Student: The target is a bacterial SnoaL-like domain-containing protein: MHPFRSAVEARDAAAVEALLADDVVFVSPVAFPPYPGKAITAAILRGALRVFEDFRYVREIAGERDHALVFEATVGGKQVTGCDFLHLDEDGLIDEVMVMVRPLSGANALAEAMGAQFDQIRREAAAQA

The starting antibody Fv, numbered sequentially along each chain, is: VH: QVQLVQSGAEVKKPGASVKVSCKASGYTFTRGYINWMRQAPGQGLEWMGWIYPRNGETTYADKFQGRVTFTLDTSISTAYMELSRLRSDDTAVYYCARSSKLIRSLEYWGQGTLVTVSS VL: DVVMTQSPLSLPVTLGQPASISCRSSQSLLDRKGYNYVHWYLQKPGQSPQLLIYLAEWRASGVPDRFSGSGSGTDFTLKISRVEAEDVGVYYCMQSLDTPYTFGQGTKLEIK

Structure prediction before any mutation:
Amino acid sequence: MHPFRSAVEARDAAAVEALLADDVVFVSPVAFPPYPGKAITAAILRGALRVFEDFRYVREIAGERDHALVFEATVGGKQVTGCDFLHLDEDGLIDEVMVMVRPLSGANALAEAMGAQFDQIRREAAAQA
Amino acid sequence: QVQLVQSGAEVKKPGASVKVSCKASGYTFTRGYINWMRQAPGQGLEWMGWIYPRNGETTYADKFQGRVTFTLDTSISTAYMELSRLRSDDTAVYYCARSSKLIRSLEYWGQGTLVTVSS
Amino acid sequence: DVVMTQSPLSLPVTLGQPASISCRSSQSLLDRKGYNYVHWYLQKPGQSPQLLIYLAEWRASGVPDRFSGSGSGTDFTLKISRVEAEDVGVYYCMQSLDTPYTFGQGTKLEIK
Repeated sequence: MHPFRSAVEARDAAAVEALLADDVVFVSPVAFPPYPGKAITAAILRGALRVFEDFRYVREIAGERDHALVFEATVGGKQVTGCDFLHLDEDGLIDEVMVMVRPLSGANALAEAMGAQFDQIRREAAAQA
Repeated sequence: QVQLVQSGAEVKKPGASVKVSCKASGYTFTRGYINWMRQAPGQGLEWMGWIYPRNGETTYADKFQGRVTFTLDTSISTAYMELSRLRSDDTAVYYCARSSKLIRSLEYWGQGTLVTVSS
Repeated sequence: DVVMTQSPLSLPVTLGQPASISCRSSQSLLDRKGYNYVHWYLQKPGQSPQLLIYLAEWRASGVPDRFSGSGSGTDFTLKISRVEAEDVGVYYCMQSLDTPYTFGQGTKLEIK
């Protein structure tokens, strides 16, 4: 079990951040451009922790440097199923987090909830400086 | 917090060699690349290459291939750039800078080392 | 080698006015993941260069929001919405898509 799973289930944002490479990229399930760097990635993940309700991981598939963590959660009253795809660098730090979600109505609810958070997310990322 | 501290200024004669040091602190030395740049007086920046402290892999710009060597002493988190067969047009400020593997921007720069080559 | 061409090379600006610097590459800097591998640096008088903007549009830590970057492919722009005295120096774009990494010629910004 990758420690990202236990950090997220404990809602320990600092532990999640400690697992990220400095140049990690976040690939959003609901926005096209990737988000480069640890500060913005950690802020997005912190925002996601605020947005998701009843979050739990239900399946994990582990490869050599790739992990797929399937989750169930609620956002905006909609149930979602998603997957956190983690890629690990040579030190075992996460250098890519890619998230996919279904169904479409849940993805739309997630997009709305994260959009409402994004001013705070940008402020939190900038404050790490 | 992240710091790159370079060795002091040097005066060399044509044909000599110079070795500039770059001591890193505030981060894990094996994470990211040490890049070397130079800047002749009143001129722009020129990338010379990088070294990857994790495994010692180097890349040199073609212009410097055969004259420049990057080395490491990982026990003291220090990178070195040695430039041989110096010419007067090698007079420049030499910089080291750290870049990350994926973003590849030069986030942290040393203070620069002036190397003057004169007869 | 990728050639980076800046314009203008000299940029006198009235304090408080906007400034814009262009950088054009000889080939596309956009990778398959959607990143443009161009970065902007400021070298203040007597100092080392400092990173302002990475990957065309992202402000580095501690950089004021009056600095912004834009562009894609081969054409990139750095903008300063309101020039301050501390912005004086030489601005460089740099590509890091392919080695050798290459810089533009520099744009000297001065207060007139």

How does it sit?

Tutor: All structures and binding effects here are computed predictions, not measurements. The heavy chain faces acidic residues: its Arg31 and Arg54 reach the target loop Asp89–Glu90–Asp91, while CDR-H3 gathers around target Asp23. Light-chain Tyr35, Tyr54, Leu55 and Trp58 surround target Pro36.

Student: As a first step, heavy-chain R54W would impair recognition. True?

Tutor: True, predicted recognition is greatly impaired. This CDR-H2 arginine lies against target Glu90 and forms a salt bridge with Asp91. Tryptophan cannot pair charges, which may explain why the variant has no reliable pose. The start remains our template.

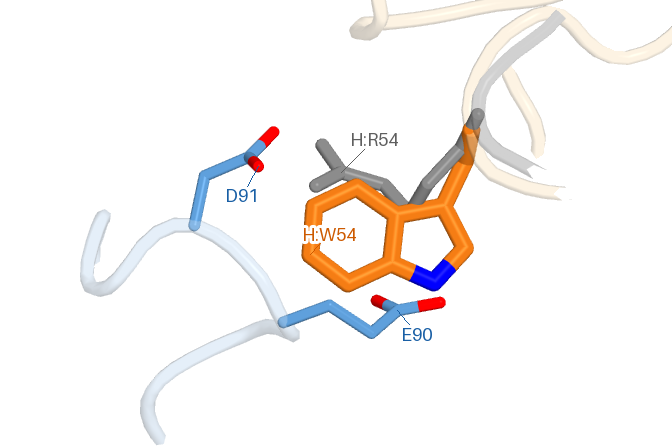
Heavy-chain R54W is shown with the old side chain gray, the new one orange, and target Glu90 and Asp91 blue. These views use one predicted model apiece and draw its polar contacts as dashes; the text counts only contacts that most of the models share.

Student: How does heavy-chain R54E with light-chain W58F compare with the template?

Tutor: It is predicted to bind far more weakly, and cannot be placed with confidence. Glutamate would face an acidic loop, while phenylalanine shrinks the CDR-L2 ring covering target Tyr35 and Pro36. Either mutation could be responsible.

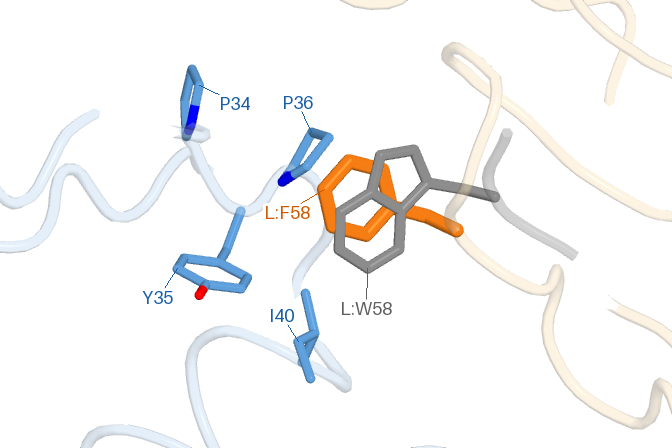
Light-chain W58F is shown with target Pro34, Tyr35, Pro36 and Ile40.

Student: Does light-chain W58F alone weaken binding?

Tutor: Yes, in the prediction, though less than the pair, suggesting that R54E adds its own harm. The pose is uncertain, but phenylalanine probably covers target Tyr35 and Pro36 less fully than tryptophan.

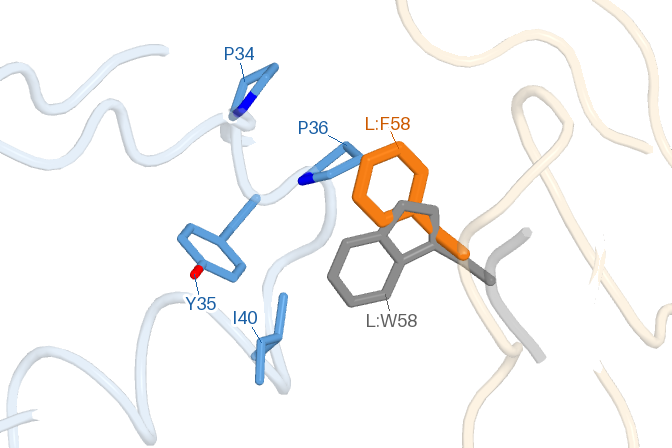
Light-chain W58F appears beside target Tyr35 and Pro36.

Student: Would heavy-chain I103L bind any differently?

Tutor: Yes, it is expected to bind more strongly, and it becomes the template. Both CDR-H3 side chains touch target Asp23 and Pro36, so the contacts do not explain the gain. Branching farther from the backbone may simply fit better.

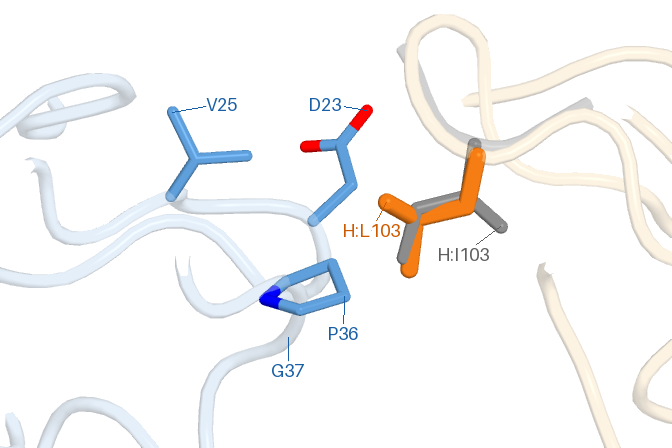
Heavy-chain I103L is shown among target Asp23, Val25, Pro36 and Gly37.

Student: Are light-chain G34D and Y54H together likely to strengthen binding?

Tutor: No, they are predicted to be about neutral, so neither is kept. The new CDR-L1 aspartate meets target Pro34, where glycine has no steady contact. Framework Tyr54 rests on target Pro36 and hydrogen-bonds to its backbone, whereas histidine only grazes it. A gain and a loss may cancel.

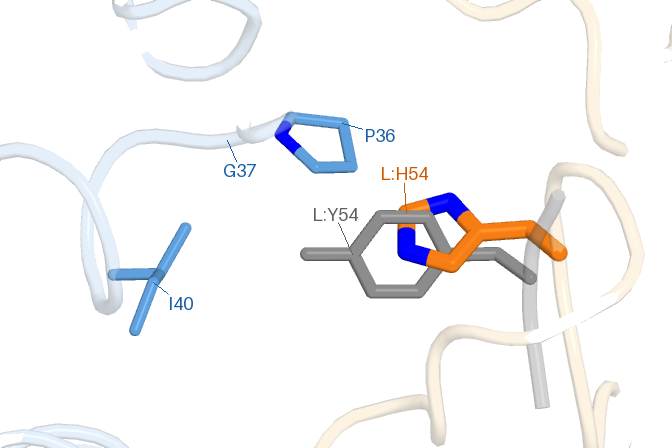
Light-chain Y54H is shown with target Pro36, Gly37 and Ile40.

Student: Could heavy-chain R31G with S100T weaken the interaction?

Tutor: Yes, the modelled weakening is large, and no dependable pose emerges. Glycine removes the CDR-H1 salt bridges to target Asp89 and Asp91, and threonine adds a methyl group where CDR-H3 meets target Asp23. Their effects cannot be separated here.

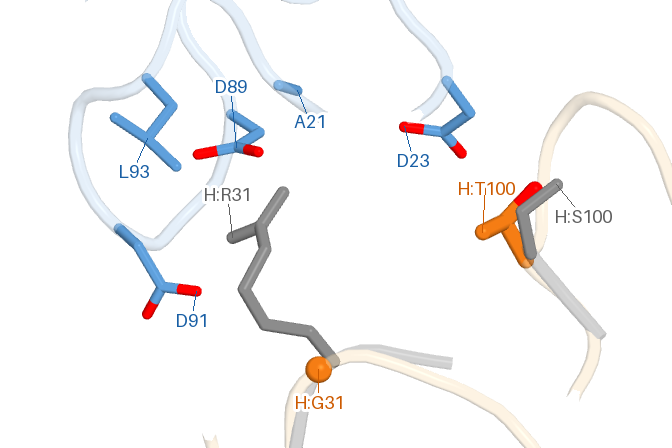
Heavy-chain R31G and S100T are overlaid on the template's pose near target Asp23, Asp89 and Asp91.

Student: Heavy-chain L102H with light-chain W58V would impair recognition. True?

Tutor: True, computed recognition falls sharply. In CDR-H3, histidine keeps leucine's contacts with target Asp23 and Asp95 and adds a hydrogen bond to Asp95. Valine still touches target Pro36 but loses Tyr35. Heavy-chain Arg31 also leaves target Leu93, and heavy-chain Arg98 loses its salt bridge to target Asp22. The added bond apparently cannot compensate.

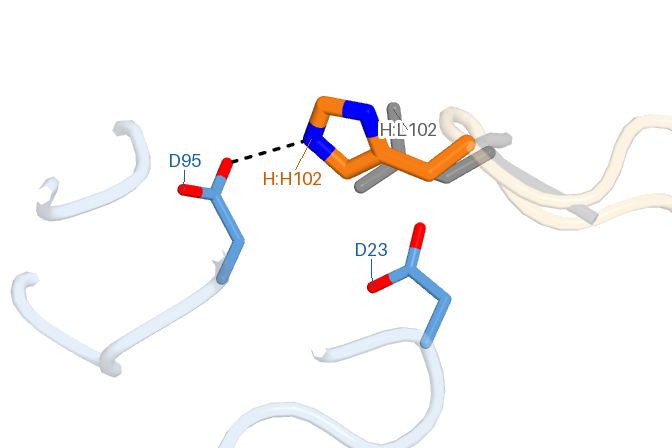
Heavy-chain L102H is shown with target Asp23 and Asp95.

Student: Describe how heavy-chain R54P binds compared with the template.

Tutor: Far more weakly, by prediction, with no settled pose. The template's arginine forms salt bridges with target Glu90 and Asp91. Like tryptophan and glutamate, proline removes that positive charge, and it may also distort the loop.

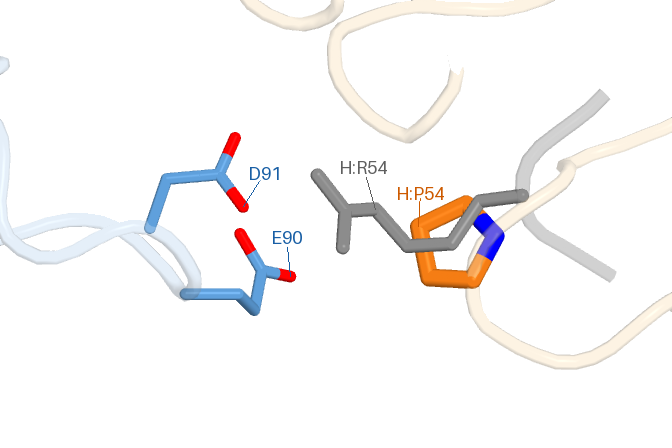
Heavy-chain R54P appears beside target Glu90 and Asp91.

Student: Does heavy-chain L103F with light-chain L55Q weaken binding?

Tutor: Yes, predicted binding drops steeply, and the placement is unreliable. Both leucines lie against target Pro36. Phenylalanine may be too bulky there, or glutamine too polar for the proline ring, but this step isolates neither.

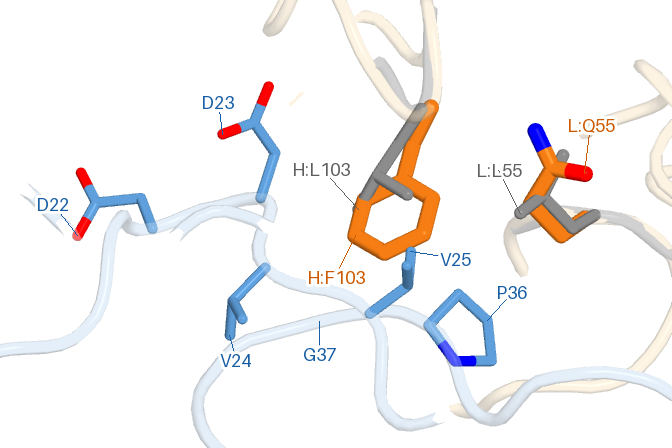
Heavy-chain L103F and light-chain L55Q are overlaid on the template's pose near target Asp23, Val25 and Pro36.

Student: Would light-chain K33G make any difference?

Tutor: Yes, it is expected to bind much more weakly, with no trustworthy pose. This CDR-L1 lysine only brushes target Phe32 and Pro34, so contacts do not explain the loss. Its charge may matter near an acidic target, or glycine may loosen the loop.

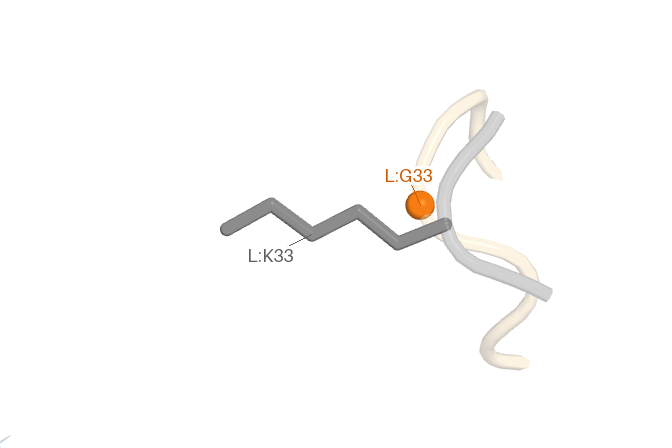
Light-chain K33G is overlaid on the template's pose, with no target residue close enough to draw.

Student: Is light-chain W58K likely to strengthen binding?

Tutor: No, it is predicted to weaken it greatly, leaving the pose unresolved. Lysine offers no flat face to target Tyr35 and Pro36. Together with the phenylalanine and valine variants, this suggests that the position needs tryptophan's broad ring.

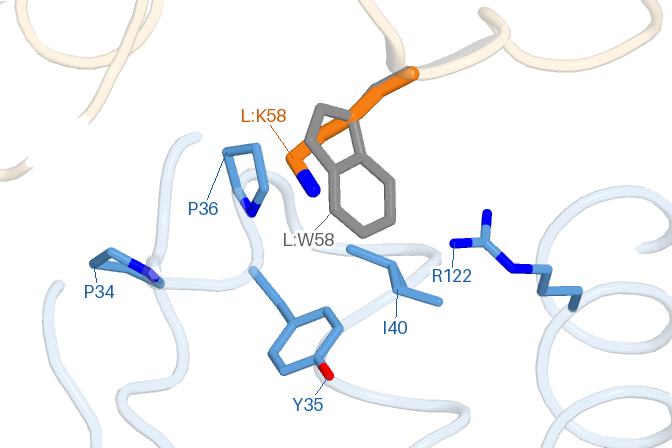
Light-chain W58K is overlaid on the template's pose near target Tyr35, Pro36, Ile40 and Arg122.

Student: Could heavy-chain R54E with light-chain W58F weaken the interaction now that the template carries heavy-chain Leu103?

Tutor: Yes, the computed loss is again large, without a convincing pose. Leu103 apparently cannot offset giving up the salt bridges to target Glu90 and Asp91 while shrinking the ring over target Tyr35 and Pro36.

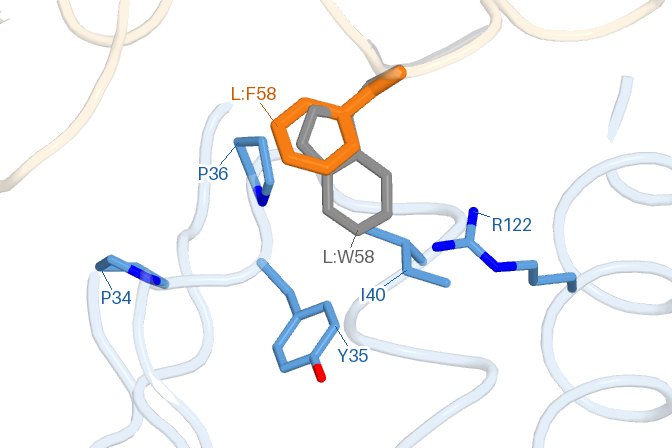
Light-chain W58F is overlaid on the template's pose near target Tyr35, Pro36, Ile40 and Arg122.

Student: Heavy-chain L102F would impair recognition. True?

Tutor: Not true; predicted recognition stays about steady, and the template is unchanged. Phenylalanine trades contact with target Asp95 for Val25 and keeps the backbone hydrogen bond to Asp23, although heavy-chain Lys101 loses its own. Bonding through the backbone may give position 102 some freedom of side chain.

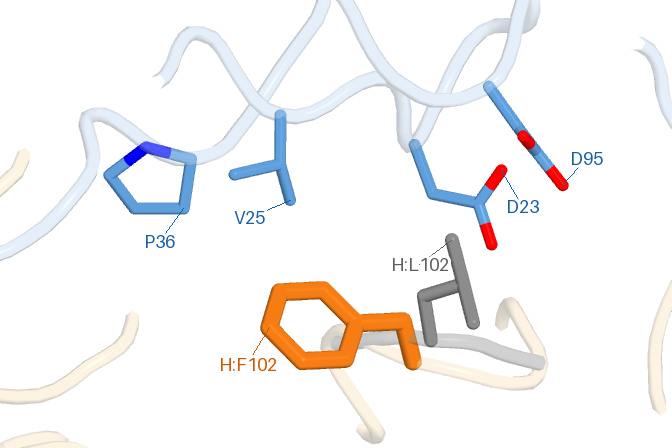
Heavy-chain L102F is shown among target Asp23, Val25, Pro36 and Asp95.

Student: How does heavy-chain L102K with light-chain K33R compare?

Tutor: It is modelled to bind more tightly, and both mutations enter the template. Lysine retains leucine's contacts, reaches target Val25 and hydrogen-bonds to the backbone of Asp95. Arginine forms a salt bridge with target Glu96, while heavy-chain Arg31 slips off target Leu93. Long, positive side chains plausibly suit this acidic strand, though neither earns the credit alone.

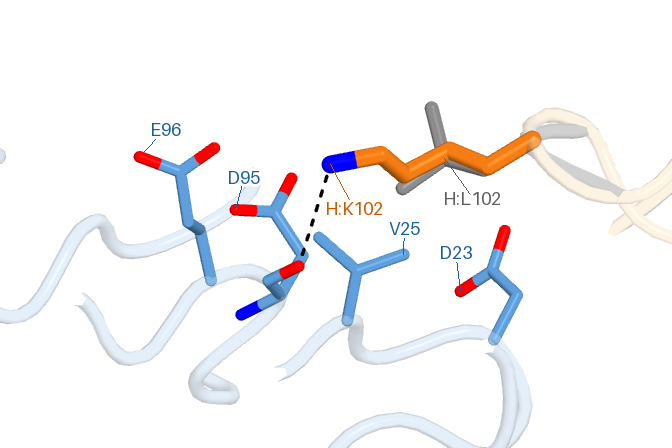
Heavy-chain L102K is shown with target Asp23, Val25, Asp95 and Glu96.

Student: Does light-chain Y35L weaken binding?

Tutor: No, it strengthens predicted binding and is carried forward. The CDR-L1 tyrosine touches target Val25, Pro34 and Pro36, while leucine keeps only Pro34. Heavy-chain Lys102 also loses target Val25, and heavy-chain Arg98 its salt bridge to target Asp22. These losses do not explain the gain; perhaps a smaller residue lets its neighbours settle better.

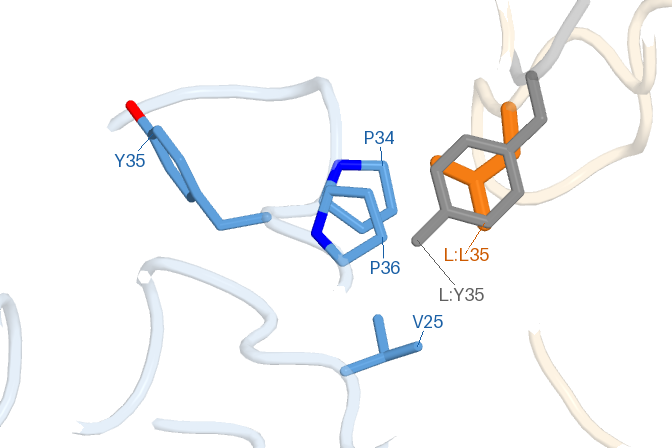
Light-chain Y35L appears with target Val25, Pro34, Tyr35 and Pro36.

Student: Would heavy-chain K102L with light-chain R33D bind any differently?

Tutor: Yes, it is expected to bind more weakly, so neither is kept. Leucine preserves the contacts with target Asp23 and Asp95. In this template the arginine only skims target Phe32, Pro33, Pro34 and Glu96, and aspartate skims just Pro34. With so little contact lost, a more negative binder facing an acidic surface is a plausible cause.

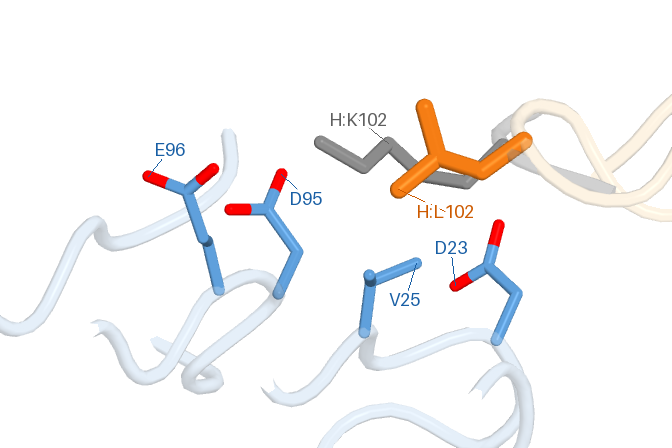
Heavy-chain K102L is shown with target Asp23, Val25, Asp95 and Glu96.

Student: Which design ranks best overall?

Tutor: The one with heavy-chain L102K and I103L and light-chain K33R and Y35L. It is predicted to bind far better than the start, with a confidently modelled interface: VH: QVQLVQSGAEVKKPGASVKVSCKASGYTFTRGYINWMRQAPGQGLEWMGWIYPRNGETTYADKFQGRVTFTLDTSISTAYMELSRLRSDDTAVYYCARSSKKLRSLEYWGQGTLVTVSS VL: DVVMTQSPLSLPVTLGQPASISCRSSQSLLDRRGLNYVHWYLQKPGQSPQLLIYLAEWRASGVPDRFSGSGSGTDFTLKISRVEAEDVGVYYCMQSLDTPYTFGQGTKLEIK

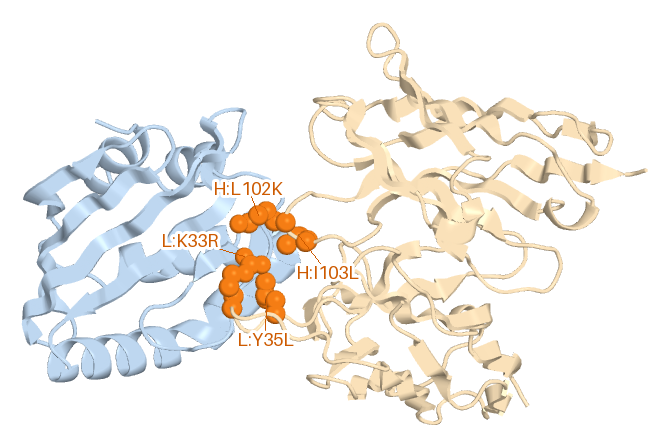
The final complex shows the target in pale blue and the binder in pale orange, with side chains that differ from the start as orange spheres.

Student: What does this target want from a binder?

Tutor: The predictions favor positive charge facing its acidic residues. Heavy-chain Arg31, Arg54 and Lys101 pair with the target's Asp89–Asp91 loop, and heavy-chain Tyr52 hydrogen-bonds to Glu90 within it. The CDR-H3 backbone holds target Asp23, and heavy-chain Lys102 and light-chain Arg33 are favored as a pair near target Asp95 and Glu96.

Around target Pro34 to Pro36, they favor well-fitted nonpolar surfaces: light-chain Trp58 and Tyr54, with leucines at heavy-chain 103 and light-chain 35 and 55. They argue against replacing heavy-chain Arg54 or light-chain Trp58, putting glycine at light-chain 33, or stripping positive charge from the interface.